User: Which surface of the target does the binder cover? The target is a DUF302 domain-containing protein from the Bacteroidota/Chlorobiota group, and the binder is a nanobody.

Target: MKYYINKIVNTDIETATNKITAELQKEGFGIVTQFDVHKALKEKMDLDFRPYRILGACNPPFALKSINAEDKIGTFLPCNVMLQEENGKTEIAIINPVAMMQSVENEEMKAIANEIALKLNSALSKV

Starting nanobody: QVQLVESGGGLVQAGGSLRLSCAASGYTSSIDIYGWFRQAPGKEREGVAAMYTDDGTTLYADSVKGRFTISRDKGKNTVYLQMDSLKPEDTATYYCAALVYGGYDGGYDHWGQGTQVTVSS

Predicted structure:
């Protein structure tokens, strides 16, 4: 089991960001952070790097359930979405919470993660 | 190219059972996740059940836990959805889907044509 699920779309990174954001919103996830790694690398190191974006997605009811079940689970939050553009296409990868829970000895938290994973799979399947 | 064909839908009374089948063909060894989705008229398509092919881990929506079971026959490349204790709220078109990690070209994120399940009260 990989730590991510992913899909490649025939669009640029901005179009792909808008599409995955819209599908995540239908599942109750809002984007709370955005980090453009390629811009930071250019600014801090004068390095040219491909467009590489990290979004933080949060579903507040699930975040609350998760923190109540496992108080340090915040080290895995928010659900990260990665986008990278190469050769005129964009790859979208989303964290796989099921894989992350293998290090967490808490069955209630694993059940919550399974629900989250199904919703993330559904959102990605629609882009 | 992966092809998915669903069967087993129909009309059933509340409390009844149905078993959906999804026959997969083509490059099925590359499939990482099999899933069942459903869409009722006027509603968004929702995930119902999924199975990871590498370790057999199963996922279920809360609305179907304890009533639906996803299973797989590796020898026949067939995925099943056993639906028990059916409710009118389960009425929808049910789709089989296959997810391939790395999703290059449209052939790796495949959907079946759907099969109708109607549960009468």
């Amino acid at each position: 089991m990989k730590y991510y699920i992913n899909k490649i779309v025939n669009t640029d990174i901005e179009t792909a960001t808008n599409k995955i954001t819209a599908e995540l919103q239908k599942e109750g996830f809002g984007i709370v952070t955005q980090f453009d790694v390629h811009k930071a690398l250019k600014e801090k190191m004068d390095l040219d790097f491909r467009p590489y974006r990290i979004l933080g997605a949060c579903n507040p009811p699930f975040a609350l359930k998760s923190i109540n079940a496992e108080d340090k689970i915040g080290t895995f939050l928010p659900c990260n979405v990665m986008l990278q553009e190469e050769n005129g296409k964009t790859e979208i990868a989303i964290i796989n919470p099921v894989a992350m829970m293998q290090s967490v000895e808490n069955e209630e938290m694993k059940a919550i993660a399974n629900e989250i994973a199904l919703k993330l799979n559904s959102a990605l399947s629609k882009v | 190219q992966v092809q998915l064909v669903e069967s087993g839908g129909g009309l059933v009374q509340a409390g009844g059972s149905l078993r959906l089948s999804c026959a997969a063909s083509g490059y099925t060894s590359s499939i990482d996740i099999y899933g069942w989705f459903r869409q009722a008229p006027g509603k968004e398509r929702e995930g119902v059940a999924a199975m990871y092919t590498d370790d057999g881990t199963t996922l279920y929506a809360d609305s179907v836990k304890g009533r639906f079971t996803i299973s797989r026959d590796k020898g026949k490349n067939t995925v099943y959805l056993q639906m028990d204790s059916l409710k009118p709220e389960d009425t929808a078109t049910y789709y089989c889907a296959a997810l391939v990690y790395g999703g290059y070209d449209g052939g790796y994120d495949h959907w079946g044509q759907g099969t109708q399940v109607t549960v009468s009260s």

Advisor: The surface takes in the target's N-terminus, the strand that follows it and the C-terminal helix. Every structure and outcome here comes from prediction, and none from a binding measurement. Residues are numbered sequentially along each chain, without an antibody numbering scheme. Each step substitutes nanobody residues in the parent, the best design so far.

User: What do L59->F in CDR2 and Y101->R in CDR3 do together?

Advisor: The pair is inferior by the score. Neither the starting design nor this variant has a reliable placement on the target, so contacts cannot explain the difference. The start remains the parent.

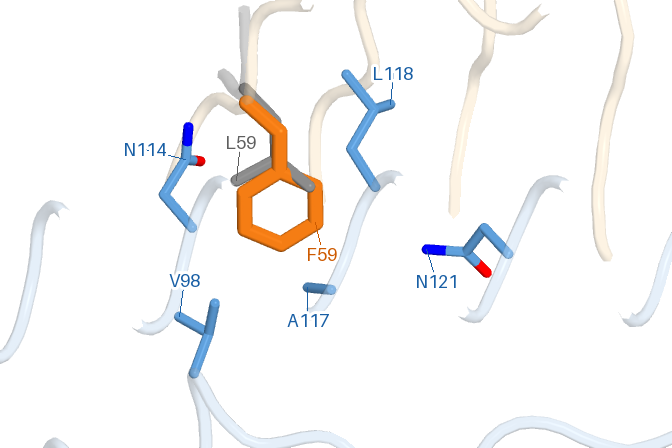
L59->F near target V98, N114, A117 and L118, with the old side chain gray, the new one orange and target residues blue. Only one of the repeated predictions is pictured each time, with dashes for its possible hydrogen bonds; the text goes by what most predictions agree on, which may be fewer bonds.

User: And L99->F, in CDR3?

Advisor: Predicted affinity rises, and this becomes the parent. The nanobody now adopts a definite pose, with F99 grazing N121 and S125 on the target helix. A broad, rigid ring may cover these small polar side chains better than leucine, though such light contact is only a partial explanation.

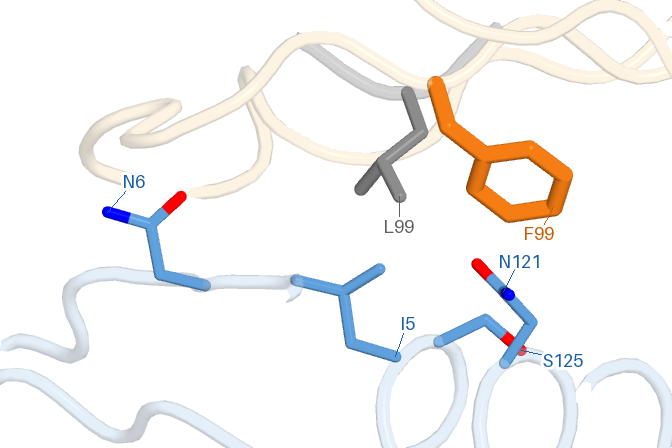
L99->F with target I5, N6, N121 and S125.

User: What about Y52->F in CDR2?

Advisor: It is predicted to bind much worse. Y52 rests against target M1 and hydrogen-bonds to target N96, whereas with phenylalanine the pose becomes uncertain. Only the hydroxyl is removed, which suggests that its hydrogen bond matters.

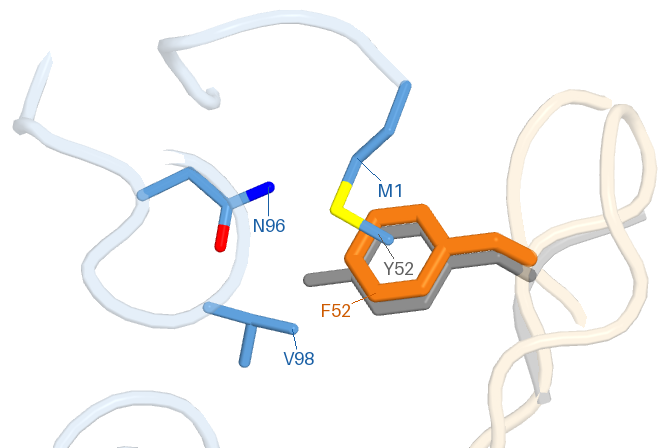
Y52->F with target M1, N96 and V98.

User: And Y52->N?

Advisor: This is computed to be strongly unfavorable, again without a dependable pose. Asparagine can form hydrogen bonds, but is probably too short to reach target N96 and cover M1. The position seems to need both ring and hydroxyl, so Y52 stays.

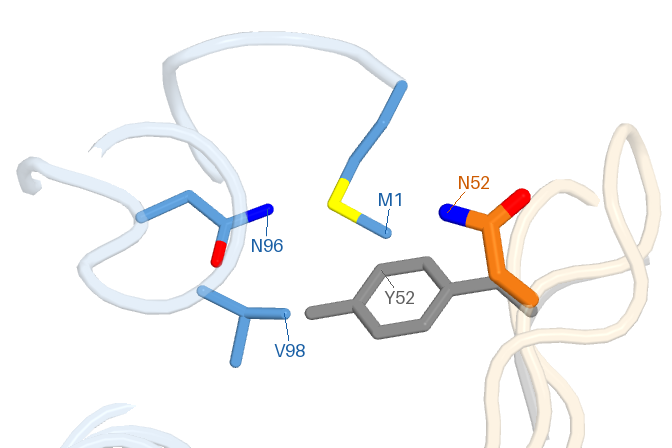
Y52->N with target M1, N96 and V98.

User: How does D54->N fare, in the same loop?

Advisor: Predicted affinity falls. D54 hydrogen-bonds to the backbone of target M1, and the variant has no clear placement. Asparagine keeps the shape but loses the charge, and a carboxylate may be the better partner for the amino end of the target chain.

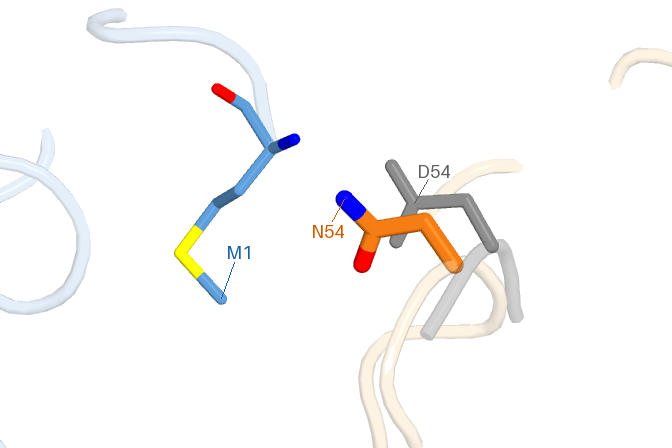
D54->N with target M1.

User: What does G103->Y do in CDR3?

Advisor: It is predicted to destabilize the complex severely. G103 makes a main-chain hydrogen bond with I8 on the target strand, and with tyrosine no trustworthy pose remains. Glycine may allow a backbone shape or a close approach that a bulky residue prevents.

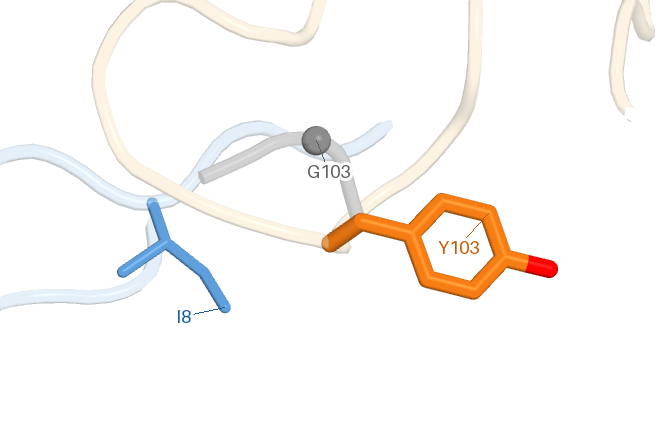
G103->Y laid onto the parent's pose, with target I8.

User: Suppose D54->F is combined with G102->F?

Advisor: The variant is far inferior by the score. In the parent, D54 bonds to the backbone of target M1, and G102 uses its backbone for hydrogen bonds with target N6, including one to the main chain. The variant cannot be placed reliably. Losing the carboxylate and crowding the strand are both plausible causes, and this step cannot separate them.

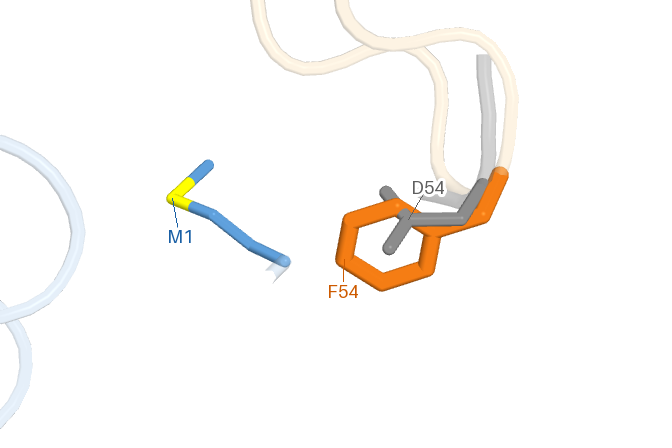
D54->F laid onto the parent's pose, with target M1.

User: What happens with L59->F alone?

Advisor: Predicted affinity falls sharply. L59 nestles among target V98, N114 and L118, while the phenylalanine variant has no settled pose. Both side chains are hydrophobic, so the likely difficulty is the ring's size and flat shape.

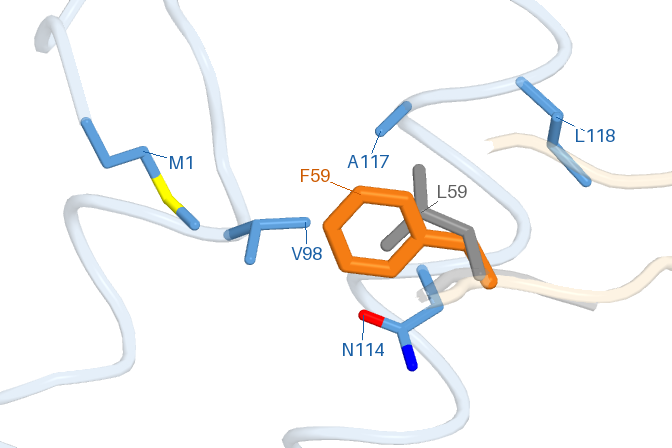
L59->F with target V98, N114, A117 and L118.

User: How about D105->Y with Y108->F, both in CDR3?

Advisor: Together they are computed to be unfavorable, and the parent stands. D105 only brushes target I8 and N10, but Y108 lies against target N6, K7, L124 and S125 and hydrogen-bonds to N121. The variant's placement is uncertain. The missing hydroxyl could be responsible, as could the added bulk at 105.

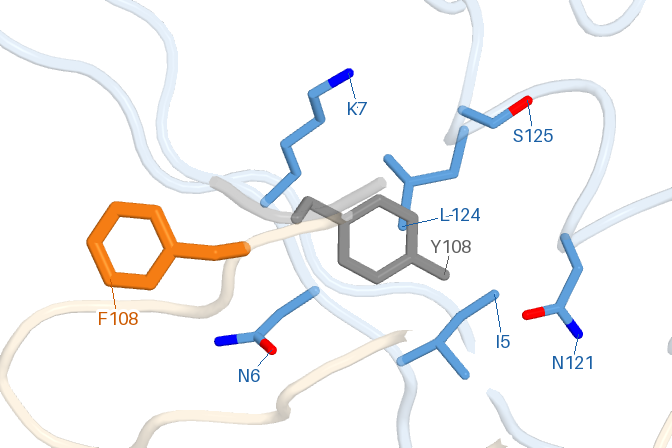
Y108->F with target N6, K7, N121, L124 and S125.

User: And Y104->R, in that loop too?

Advisor: This is predicted to bind much better, and it becomes the parent. Y104 leans on target I8 and K89 and hydrogen-bonds to K89, yet R104 has no lasting contact with the target.

The interface shifts elsewhere. Nanobody D32 gains a salt bridge with target K2, and nanobody E44 settles against target K26, though near the like-charged E23. Nanobody L59 loses contact with target V98, nanobody D62 with target E115, and G102 loses its main-chain pairing with target N6. The benefit may come from the binder reseating itself, since no bond made by the arginine accounts for it.

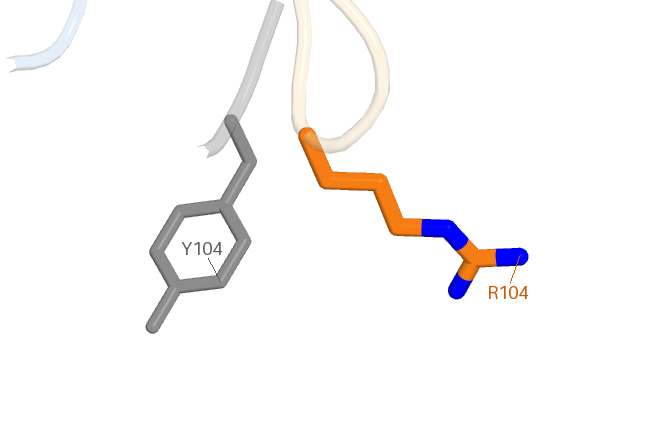
Y104->R with the old binder laid onto the new pose, where no target residue is close enough to be drawn.

User: What comes of I33->Y in CDR1 together with D105->T?

Advisor: The pair is predicted to stabilize the complex, and both are carried forward. I33 only skims target N121, while Y33 sits firmly against it. Position 105 has no persistent target contact before or after. The larger ring is a plausible source of the gain, but neither substitution is tested alone.

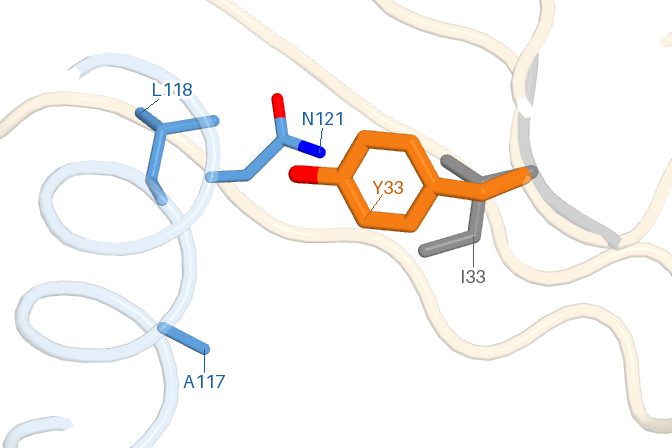
I33->Y with target A117, L118 and N121.

User: What is the effect of F99->N?

Advisor: Predicted affinity drops steeply. In this parent F99 lies snugly on target N121 and S125, and with asparagine the pose is no longer dependable. Although those partners are polar, covering them with a broad nonpolar face seems more useful than offering them a small amide.

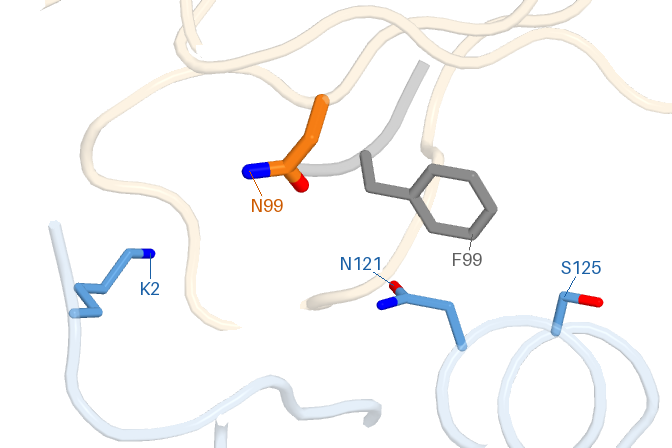
F99->N with target K2, N121 and S125.

User: And Y101->W?

Advisor: The score is essentially unchanged, so the parent keeps Y101. Tyrosine touches target I5 and hydrogen-bonds to N121. Tryptophan gives up that bond but spreads across target K2, I5 and N6, while nanobody Y52 gains packing against target N96. The wider contact may offset the lost bond.

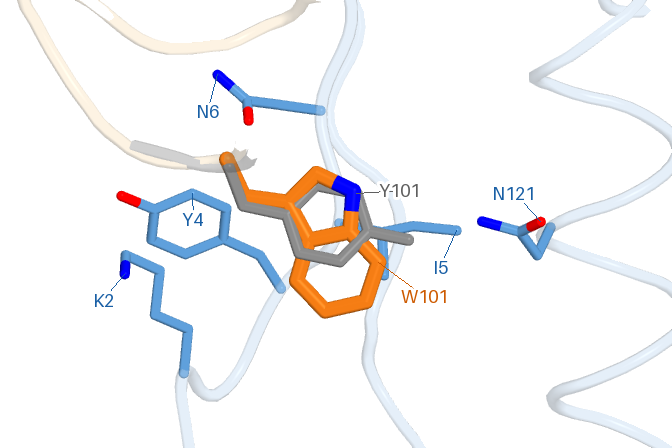
Y101->W with target K2, I5, N6 and N121.

User: What about F99->M with G107->F in CDR3?

Advisor: The combination is computed to be highly unfavorable. M99 only grazes target N121 and S125, which the ring covers well. G107 forms a main-chain hydrogen bond with target I8, whereas F107 instead lies against N6 and K7. Nanobody Y52 also loses contact with target V98. Either the thinner helix contact or the lost strand pairing could explain the result.

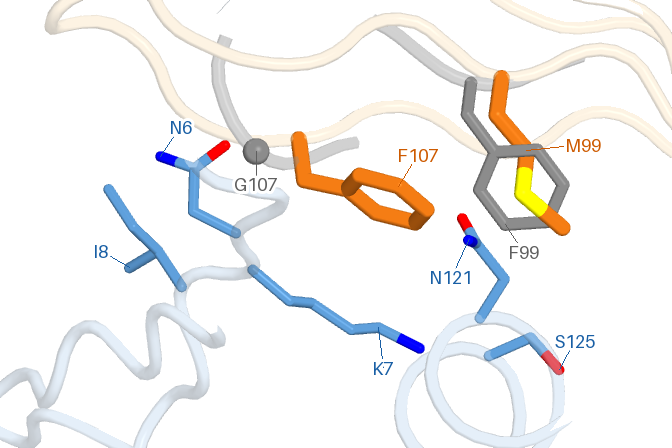
G107->F and F99->M with target N6, K7, I8, N121 and S125.

User: How does T58->D in CDR2 fare with F99->Y?

Advisor: That variant is predicted to bind far worse. Position 58 stays in faint contact with target N114. Y99 trades the target helix for the strand, touching I5 and N6 and forming hydrogen bonds with N6, including its backbone.

Nanobody Y101 moves from target I5 to K2 and loses its bond to N121. The backbone bond to target N6 passes from G102 to G103, and nanobody D109 meets target S125. The new hydroxyl may draw CDR3 out of a better arrangement, although D58 could contribute. New hydrogen bonds need not mean a better design.

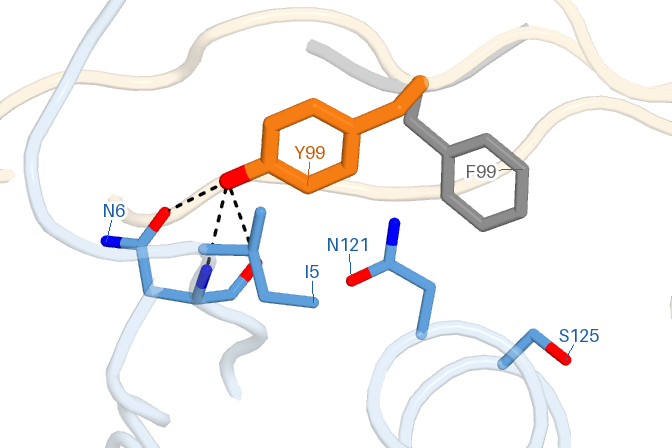
F99->Y with target I5, N6, N121 and S125.

User: And Y33->I with F99->Q?

Advisor: Predicted affinity falls a long way. Both parent rings lie against target N121, with F99 also covering S125, and without them the nanobody has no reliable placement. That fits a need for aromatic cover on this helix, without showing how much each ring contributes.

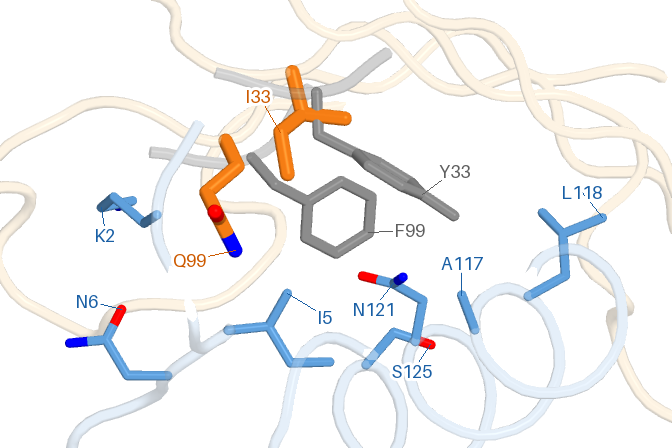
F99->Q and Y33->I with target L118, N121 and S125 among their neighbors.

User: What do L59->N and F99->Y do together?

Advisor: They are predicted to destabilize the complex greatly. The parent holds L59 against target N114, A117 and L118 and F99 against N121 and S125, while the variant's pose is unresolved. Both substitutions add polarity where nonpolar side chains meet the helix, so either may be at fault.

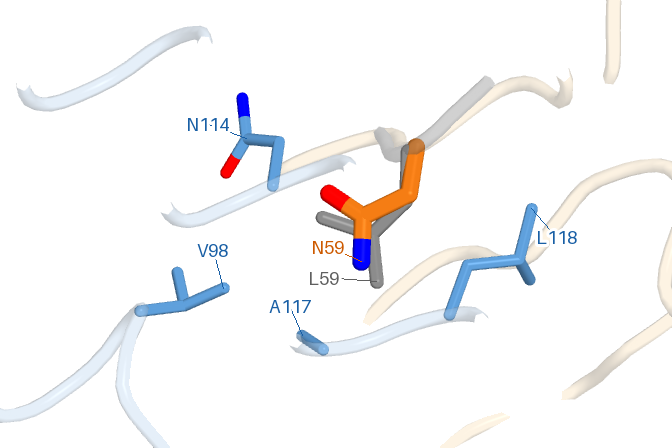
L59->N with target V98, N114, A117 and L118.

User: And L59->K?

Advisor: It is markedly inferior by the score, and the parent is kept. Leucine's contacts with target N114, A117 and L118 give way to an uncertain pose. A charge is probably costly on this largely nonpolar patch. Taken with the phenylalanine result, this suggests that both size and hydrophobicity matter here.

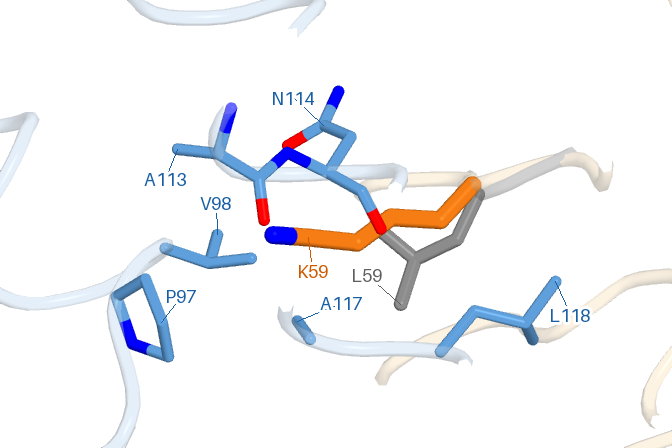
L59->K laid onto the parent's pose, with target V98, N114, A117 and L118.

User: Which design is best overall?

Advisor: The one carrying I33->Y, L99->F, Y104->R and D105->T. It is predicted to bind far better than the start, and its modelled interface is well defined.

Final nanobody: QVQLVESGGGLVQAGGSLRLSCAASGYTSSIDYYGWFRQAPGKEREGVAAMYTDDGTTLYADSVKGRFTISRDKGKNTVYLQMDSLKPEDTATYYCAAFVYGGRTGGYDHWGQGTQVTVSS

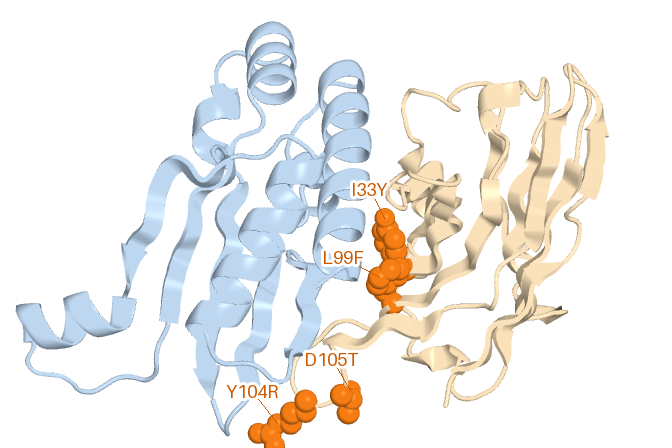
The whole final complex, with the target pale blue, the binder pale orange and side chains that differ from the start as orange spheres.

User: So what does this target want from a binder?

Advisor: On the target's C-terminal helix, the predictions favor phenylalanine at binder position 99 over N121 and S125, and a compact hydrophobic leucine at 59 against N114, A117 and L118. Tyrosine at 33 also covers N121, though its benefit is seen only alongside T105.

Around the target's N-terminus, they favor tyrosine at 52, whose hydroxyl can reach N96, and aspartate at 54 for the backbone of M1. Along the strand, they favor glycines in CDR3, with binder G102 and G107 offering their backbones to target N6 and I8. Position 101 accepts tyrosine or tryptophan, and arginine is preferred to tyrosine at 104, apparently indirectly.

The model also shows salt bridges from binder D32, E44, K65 and D109 to target K2, K26 and K126, E115, and K7 respectively. Binder F37 and W111 meet target S122 and S125, and the backbone of binder R45 bonds to target K126. None of these positions is varied, so their importance is untested.

The predictions argue against bulky replacements for the CDR3 glycines, a ring or a charge at 59, smaller or more polar residues at 99, and removing the hydroxyl at 52 or the charge at 54.